Side-chain changes in a minibinder against dihydrolipoamide acetyltransferase

The target is the dihydrolipoamide acetyltransferase component of the pyruvate dehydrogenase complex from Pseudomonadota.

Target sequence: MSVDLDLERLLALRQDINREVPGVKISVNDLLVKACALALVAVPDVNIQFDEAAQSIRRFTDADISVAVALPAGLITPIVRSANRKSISDISNEIHSLVTRAKAGTLKPEEFQGGTFSLSNLGMLGVRQFDAIINPPQSAILAIGAGEVRAVVRDGQIVARQQMTVSLSCDHRVIDGAAGAAFLRELKRLIETPTLMFIQETSYAR

Starting binder sequence: SIEMRDLKGLTGEEALRKLQEALEKLKGRDDEEAKREAAKILGMLMMVMLENNMKEHPEAKKLMKEVFEVMGDAADELYDF

Backbone model:
């Protein structure tokens, strides 16, 4: 299932942070990782794994986000652990460290094996939309397409806005459509009103 | 040059072969156009690998290595999107 995200406010916030905060250079990907982590806390029914051997469901309090990275040696999935508890700048620094060490071949197995949810962003490579296969034992994966300017209708007017299509793939044995839709709705809310990511509204998923 | 529509309806294996054929035309070049085309191939390759569970596929991994060789320094900003 997919939704379109309006990036106008997110991109403006990113630009302001990068201009005004010394020593910080955050990416759209850093913001998407944080937004996904917060959405998983708000909709914990998507932050689950099916243990096929035990025939049981594991439910997670924290969001450990596996991020797909292309390297000459292949695709690797470094993990931003407890991304819901980290600031965006800490997430940015952690991703940079993980990518650097992955390039150097010094990434430890626990840094790319596991995770509770996967995020695959192909936006900077021009992929408009795709549907990724879930990484077992995880139960969901988010595929992020390219941001691009599109003609959209706002207040009865056709306007040009930066848009992005994201696609959630879910294991239907354990995640129903209502839970997936609620996750995408929360993700959309956070991305389109990005200041919410800096306010502690998580209130332990109230 | 290869486009997303050229992969439509193909299996993962067929798409991989198409991408390899496209990359062969770029090997030995180091001009900016070749680097941009290689980046397009990388995006399509990653998409094919993620859509078809081919992350450990030997020919997909081999092709990824070859794409990075053509991209050269153009790959340095890949993770900053």
């Amino acid at each position: 299932m997919s939704v379109d995200l309006d990036l106008e406010r997110l991109l403006a916030l990113r630009q302001d942070i990068n201009r005004e905060v010394p020593g910080v250079k955050i990416s759209v990907n850093d913001l998407l990782v944080k937004a996904c982590a917060l959405a998983l806390v708000a909709v914990p029914d998507v932050n689950i794994q099916f243990d096929e051997a035990a025939q049981s469901i594991r439910r997670f309090t924290d969001a450990d986000i596996s991020v797909a990275v292309a390297l000459p040696a292949g695709l690797i999935t470094p993990i931003v652990r407890s991304a819901n508890r980290k600031s965006i700048s800490d997430i940015s620094n952690e991703i940079h460290s993980l990518v650097t060490r992955a390039k150097a071949g010094t990434l430890k197995p626990e840094e790319f094996q596991g995770g509770t949810f996967s995020l695959s962003n192909l936006g900077m490579l021009g992929v408009r939309q795709f549907d990724a296969i879930i990484n077992p034992p995880q139960s969901a994966i988010l595929a992020i397409g390219a941001g691009e300017v599109r003609a959209v209708v706002r207040d009865g007017q056709i306007v040009a806005r930066q848009q992005m299509t994201v696609s959630l793939s879910c294991d239907h044995r354990v995640i129903d459509g209502a839970a997936g839709a609620a996750f995408l709705r929360e993700l959309k809310r956070l991305i389109e009103t990005p200041t919410l990511m800096f306010i502690q509204e998580t209130s332990y998923a109230r | 040059s290869i486009e997303m529509r050229d992969l439509k309806g193909l299996t993962g294996e067929e798409a991989l072969r198409k991408l390899q054929e496209a990359l062969e035309k770029l090997k030995g070049r180091d001009d900016e156009e070749a680097k941009r085309e290689a980046a397009k191939i990388l995006g399509m390759l990653m998409m094919v690998m993620l859509e078809n569970n081919m992350k450990e596929h030997p020919e997909a991994k081999k092709l990824m290595k070859e794409v990075f060789e053509v991209m050269g320094d153009a790959a340095d900003e890949l993770y900053d999107f």

All structures and binding effects described here are predictions, not measurements.

The first trial puts valine in place of Met49 and tyrosine in place of Phe68 in the starting binder. After these changes, it is predicted to bind more loosely. The shorter valine all but loses the methionine's contact with target Leu75. The tyrosine stays against target Ala70, Leu71 and Pro72 and adds a hydrogen bond to the Ala70 backbone, while binder Tyr79 leaves target Val99. Lost packing may outweigh the new bond, though either change could be responsible. The starting design remains the parent, the best design so far, on which each trial builds.

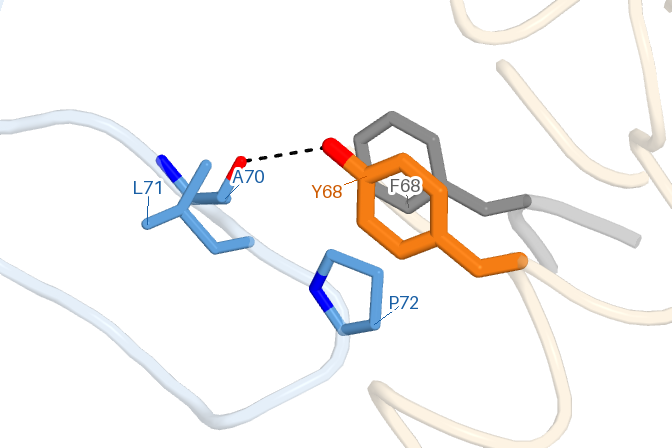
Tyrosine (orange) in place of binder Phe68 (gray), with target Ala70, Leu71 and Pro72 (blue). In every panel, a dashed line is a polar contact in that particular model; a bond that most other predictions lack is treated as absent in the text.

Predicted affinity with serine in place of Phe81 is improved. At the binder's C terminus, the phenylalanine rests on target Met124, whereas the serine only grazes target Arg14, Ser27 and Val28. A small polar residue may suit this partly polar neighborhood, but the contacts alone do not explain the gain. This design becomes the parent.

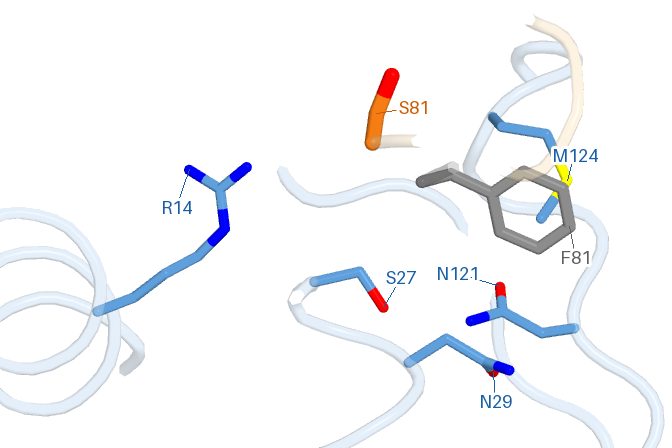
Serine in place of binder Phe81, with target Arg14, Ser27 and Met124.

For aspartate in place of Met47, the computed effect is a large decrease in binding. The methionine, in the binder's second helix, lies against target Val127 and Phe130. Aspartate trades these contacts for a hydrogen bond to the backbone of target Ile133, and binder Leu50 loses most of its packing. A few contacts form elsewhere, but they probably cannot repay the cost of bringing a charge to a hydrophobic patch.

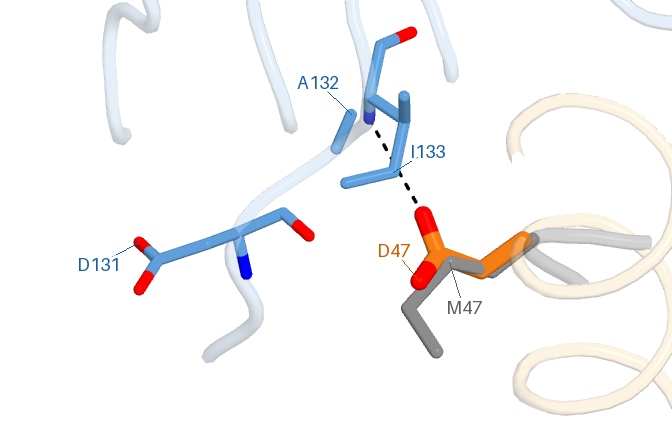
Aspartate in place of binder Met47, with the parent overlaid on the new pose beside target Asp131, Ala132 and Ile133.

With alanine in place of Leu50, the predicted affinity falls. The leucine reaches from the second helix to target Leu75, Ser120, Leu122 and Phe130. Alanine keeps only Phe130 and the main-chain hydrogen bond with target Ile133, and binder Met46 and Met49 both part from target Leu75. The leucine thus appears to fill a hollow and support its neighbors' packing too.

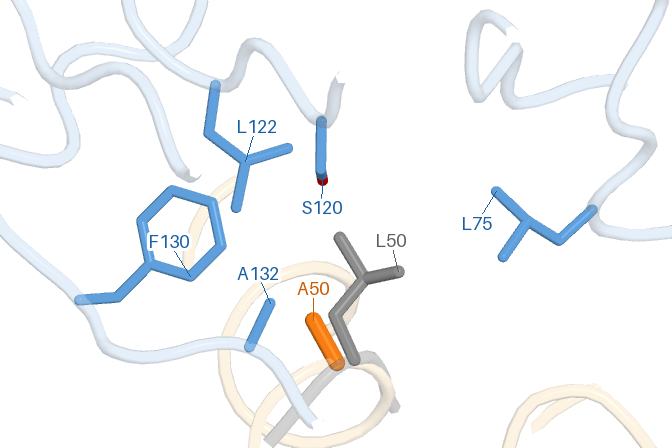
Alanine in place of binder Leu50, with target Leu75, Ser120, Leu122 and Phe130.

After leucine is put in place of Glu51, the binder is expected to bind far more loosely. The glutamate, at the end of the second helix, leans on target Phe130 and hydrogen-bonds to the backbone of target Asp131. Leucine touches target Asp131 and Ile133, but its side chain cannot make that bond. Binder Leu50 also loses much of its packing, which suggests that the glutamate helps seat this end of the helix.

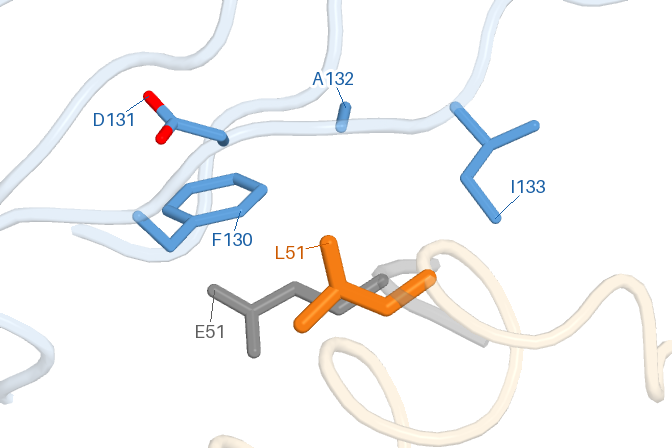
Leucine in place of binder Glu51, with target Phe130, Asp131 and Ile133.

Modelled affinity with isoleucine in place of Phe68 and leucine in place of Tyr79 is greatly reduced. In the third helix, the isoleucine holds target Leu71 and Pro72 but gives up Ala70. In the parent's terminal loop, Tyr79 meets target Val69 and Met124 and hydrogen-bonds to the Ala70 backbone, whereas leucine finds no lasting contact. Losing this anchor plausibly outweighs a new salt bridge between binder Asp76 and target Lys103, although the trial does not separate the two changes.

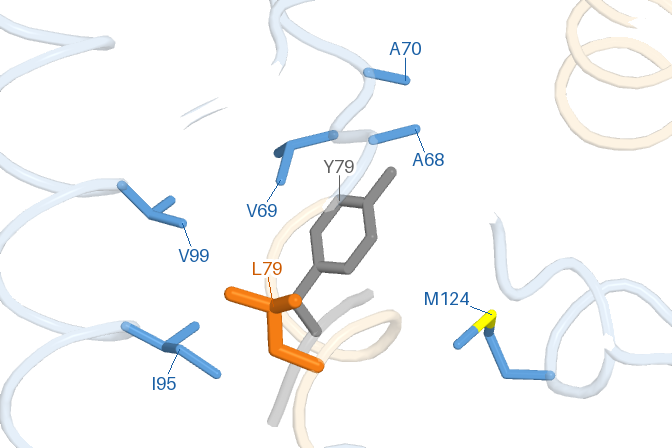
Leucine in place of binder Tyr79, with target Val69, Ala70 and Met124.

For histidine in place of Leu50 and isoleucine in place of Glu51, the prediction is a large decrease in binding. Histidine keeps target Leu75 and hydrogen-bonds to Ser120, but loses Leu122, Phe130 and the main-chain bond with Ile133. The isoleucine touches target Ile133 and lacks the glutamate's bond to Asp131. The new polar contact seems a poor exchange for what the original pair provides.

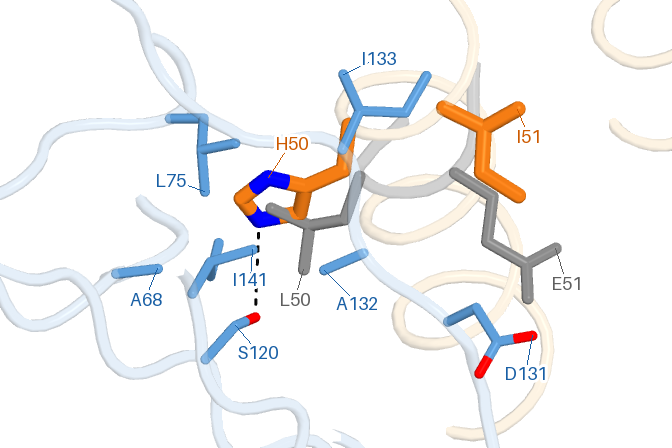
Histidine and isoleucine in place of binder Leu50 and Glu51, with target Leu75, Ser120, Asp131 and Ile133.

With methionine in place of Leu42 and asparagine in place of Lys61, the expected affinity falls. Like the leucine, the methionine reaches from the second helix to target Leu125. In the third helix, both lysine and asparagine merely brush the target near Pro72 and Ala73. Binder Tyr79 loses its contact with target Met124, which may contribute, but the contacts point to neither change as the cause.

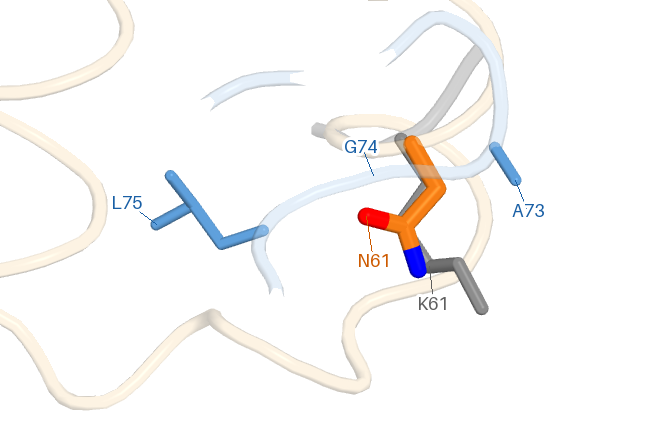
Asparagine in place of binder Lys61, with target Ala73, Gly74 and Leu75.

After phenylalanine is put in place of Tyr79, the binder is predicted to bind more loosely. The change removes only a hydroxyl group, and the hydrogen bond to the backbone of target Ala70 goes with it. The ring keeps target Val69 but exchanges Met124 for Val99 and Lys103, while binder Leu42 leaves target Leu125. The hydroxyl probably helps fix where the ring sits.

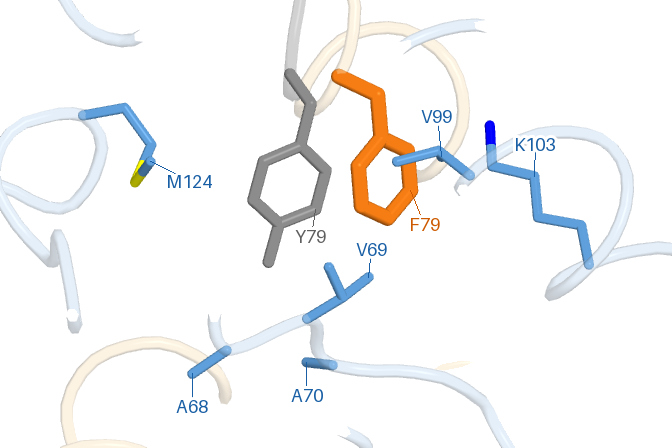
Phenylalanine in place of binder Tyr79, with target Val69, Ala70, Val99, Lys103 and Met124.

Predicted affinity with isoleucine in place of Met64 and tryptophan in place of Tyr79 is essentially unchanged. The methionine, in the third helix, spans target Ala70, Leu71, Gly74 and Leu75, while isoleucine meets only Pro72 and Gly74. Tryptophan preserves the contacts with target Val69 and Met124 and the bond to the Ala70 backbone. An aromatic hydrogen-bond donor may therefore be what position 79 needs, though the two changes could also offset each other. The parent is retained.

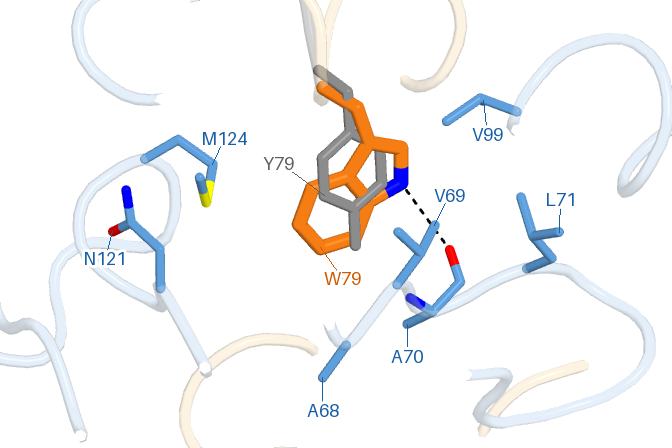
Tryptophan in place of binder Tyr79, with target Val69, Ala70 and Met124.

For lysine in place of Glu51, the computed effect is a decrease in binding. Lysine only skims target Asp131 and Ile133, without the glutamate's hydrogen bond or its contact with target Phe130. Elsewhere, a main-chain bond forms between binder Ser81 and target Val28, and another breaks between binder Lys65 and target Pro72. Being long and polar is apparently not enough to stand in for glutamate.

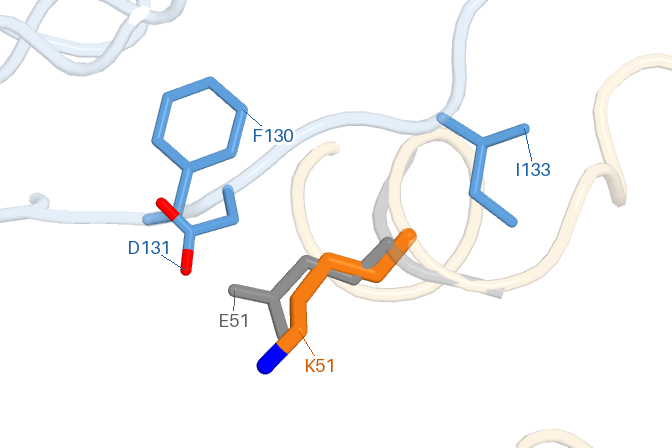
Lysine in place of binder Glu51, with target Phe130, Asp131 and Ile133.

With glutamine in place of Gly43 and isoleucine in place of Leu50, the predicted affinity falls sharply. The glycine, in the second helix, lies just within reach of target Leu122, Leu125 and Val127. Glutamine presses on target Met124 and Leu125, while the isoleucine keeps only target Leu75. Binder Leu42 and Met47 switch partners, and binder Glu51 loses its hydrogen bond. Added bulk, altered branching or both may be unseating the helix.

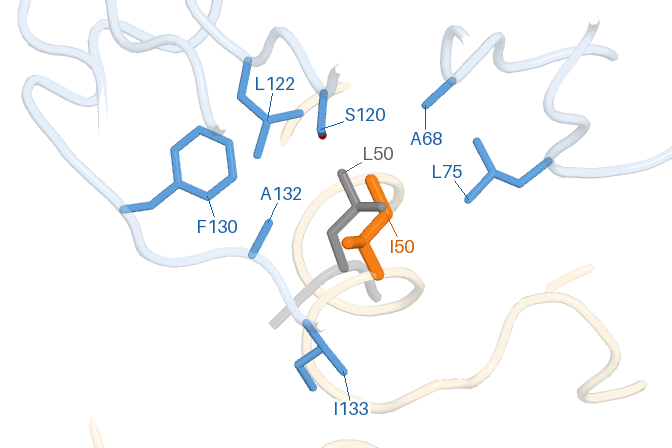
Isoleucine in place of binder Leu50, with target Leu75, Ser120, Leu122 and Phe130.

After glycine is put in place of Leu42 and glutamate in place of Asp76, the binder is expected to bind far more loosely. Glycine has no side chain to cover target Leu125, and it tends to destabilize helices. The glutamate, in the fourth helix, forms a salt bridge with target Lys103, which the shorter aspartate scarcely reaches. Several other contacts rearrange. The missing leucine is the more plausible cause, but neither change is tested alone.

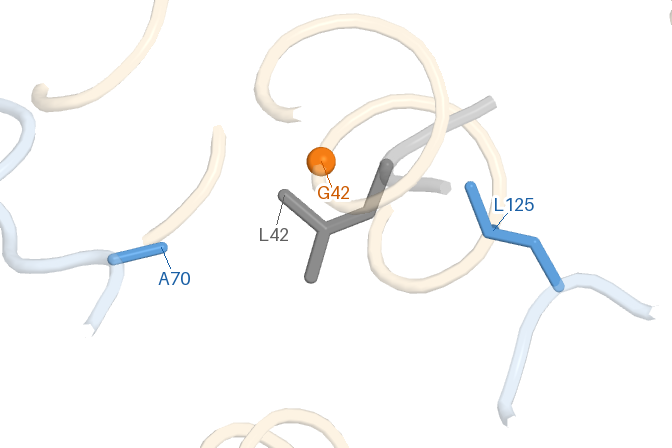
Glycine in place of binder Leu42, with target Ala70 and Leu125.

Modelled affinity with isoleucine in place of Leu50, now on its own, is greatly reduced. Isoleucine touches target Leu75 and Ala132 but loses Ser120, Leu122, Phe130 and the main-chain bond with Ile133. Binder Met47 also leaves target Val127. Since leucine and isoleucine are isomers, shape is the likely reason: a branch next to the backbone may prevent the close approach that even alanine allows.

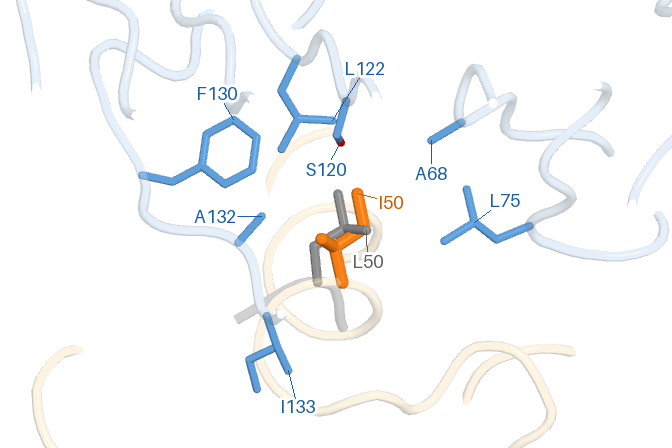
Isoleucine in place of binder Leu50, with target Leu75, Phe130, Ala132 and Ile133.

For valine in place of Gly43, the prediction is a large decrease in binding. Valine gains contact with target Leu125 and Val127, but binder Leu42 loses Leu125, and binder Lys65 loses its main-chain bond with target Pro72. The glutamine variant shows the same loss at Leu42, so a bulky side chain here probably acts as a wedge between helix and target.

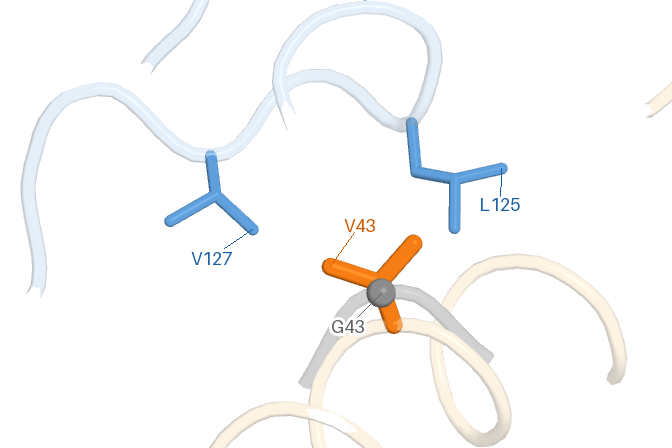
Valine in place of binder Gly43, with target Leu125 and Val127.

With leucine in place of Met64 and methionine in place of Phe68, the predicted affinity rises. Leucine retains only target Gly74, while the new methionine covers target Ala70, Leu71 and Pro72 as the ring does in the parent. Binder Lys65 now rests against Pro72 instead of hydrogen-bonding to it. These contacts do not readily explain the gain. The pair may let the third helix settle more comfortably, and neither change can be credited alone. Both join Ser81 in the new parent.

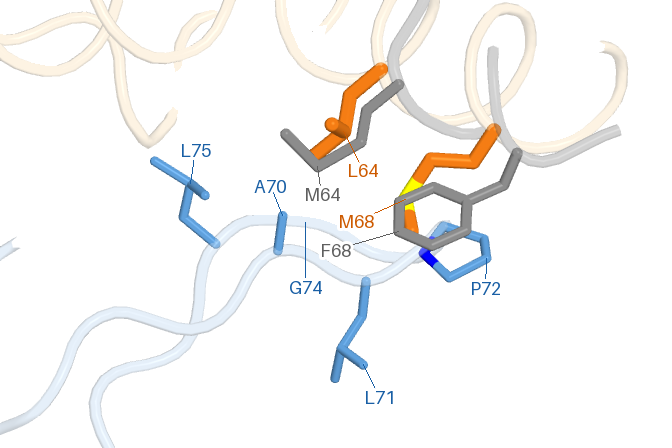
Leucine and methionine in place of binder Met64 and Phe68, with target Ala70, Leu71, Pro72, Gly74 and Leu75.

After alanine is put in place of Glu51, the binder is predicted to bind far more loosely. Alanine gives up the contact with target Phe130 and the hydrogen bond to the Asp131 backbone, and hardly reaches the target at all. No contacts change elsewhere, which suggests that the glutamate's own interactions matter.

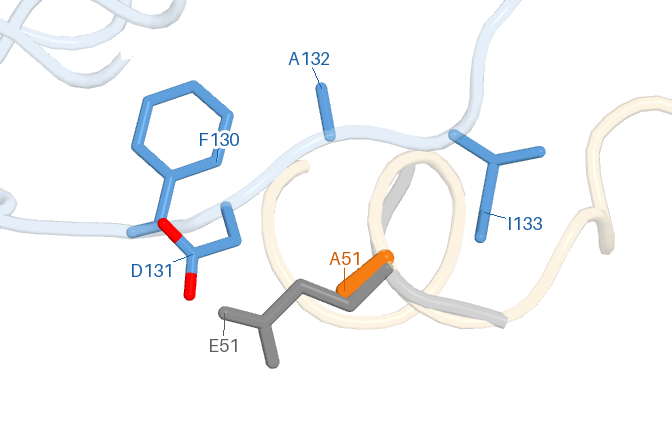
Alanine in place of binder Glu51, with target Phe130, Asp131 and Ile133.

The best design carries leucine in place of Met64, methionine in place of Phe68 and serine in place of Phe81. It is predicted to bind far better than the starting design, and its interface is modelled with confidence.

Final binder sequence: SIEMRDLKGLTGEEALRKLQEALEKLKGRDDEEAKREAAKILGMLMMVMLENNMKEHPEAKKLLKEVMEVMGDAADELYDS

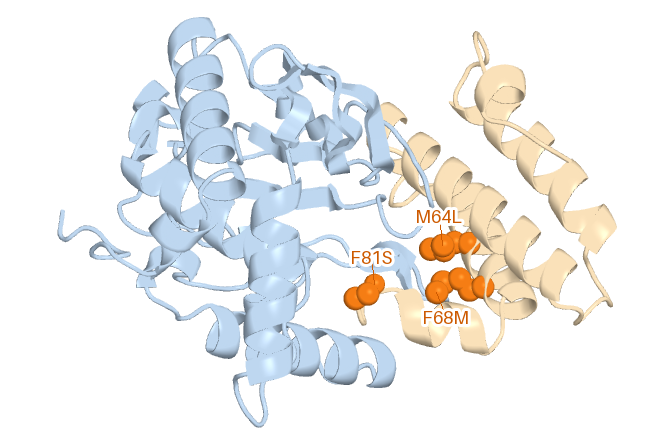
The final complex, with the target pale blue, the binder pale orange and the changed side chains Leu64, Met68 and Ser81 as orange spheres.

Against this target, the predictions favor a closely fitted, largely hydrophobic second helix. Binder Leu42, Met46, Met47, Met49 and Leu50 cover target Leu75, Leu122, Leu125, Val127 and Phe130. Of the residues tried, position 50 does best with leucine, position 43 with glycine, and position 51 with a glutamate that bonds to the backbone of target Asp131. In the third helix, Leu64 and Met68 are favored as a pair, against the target stretch from Ala70 to Gly74. Binder position 79 appears to need an aromatic side chain that can donate a hydrogen bond to target Ala70, and position 81 fares better with serine than with phenylalanine.

The predictions argue against bulk at binder position 43, a negative charge at 47, a shortened or beta-branched side chain at 50, and loss of the hydrogen bonds at 51 and 79. They favor preserving the second helix's hydrophobic packing over trading it for a new hydrogen bond or salt bridge.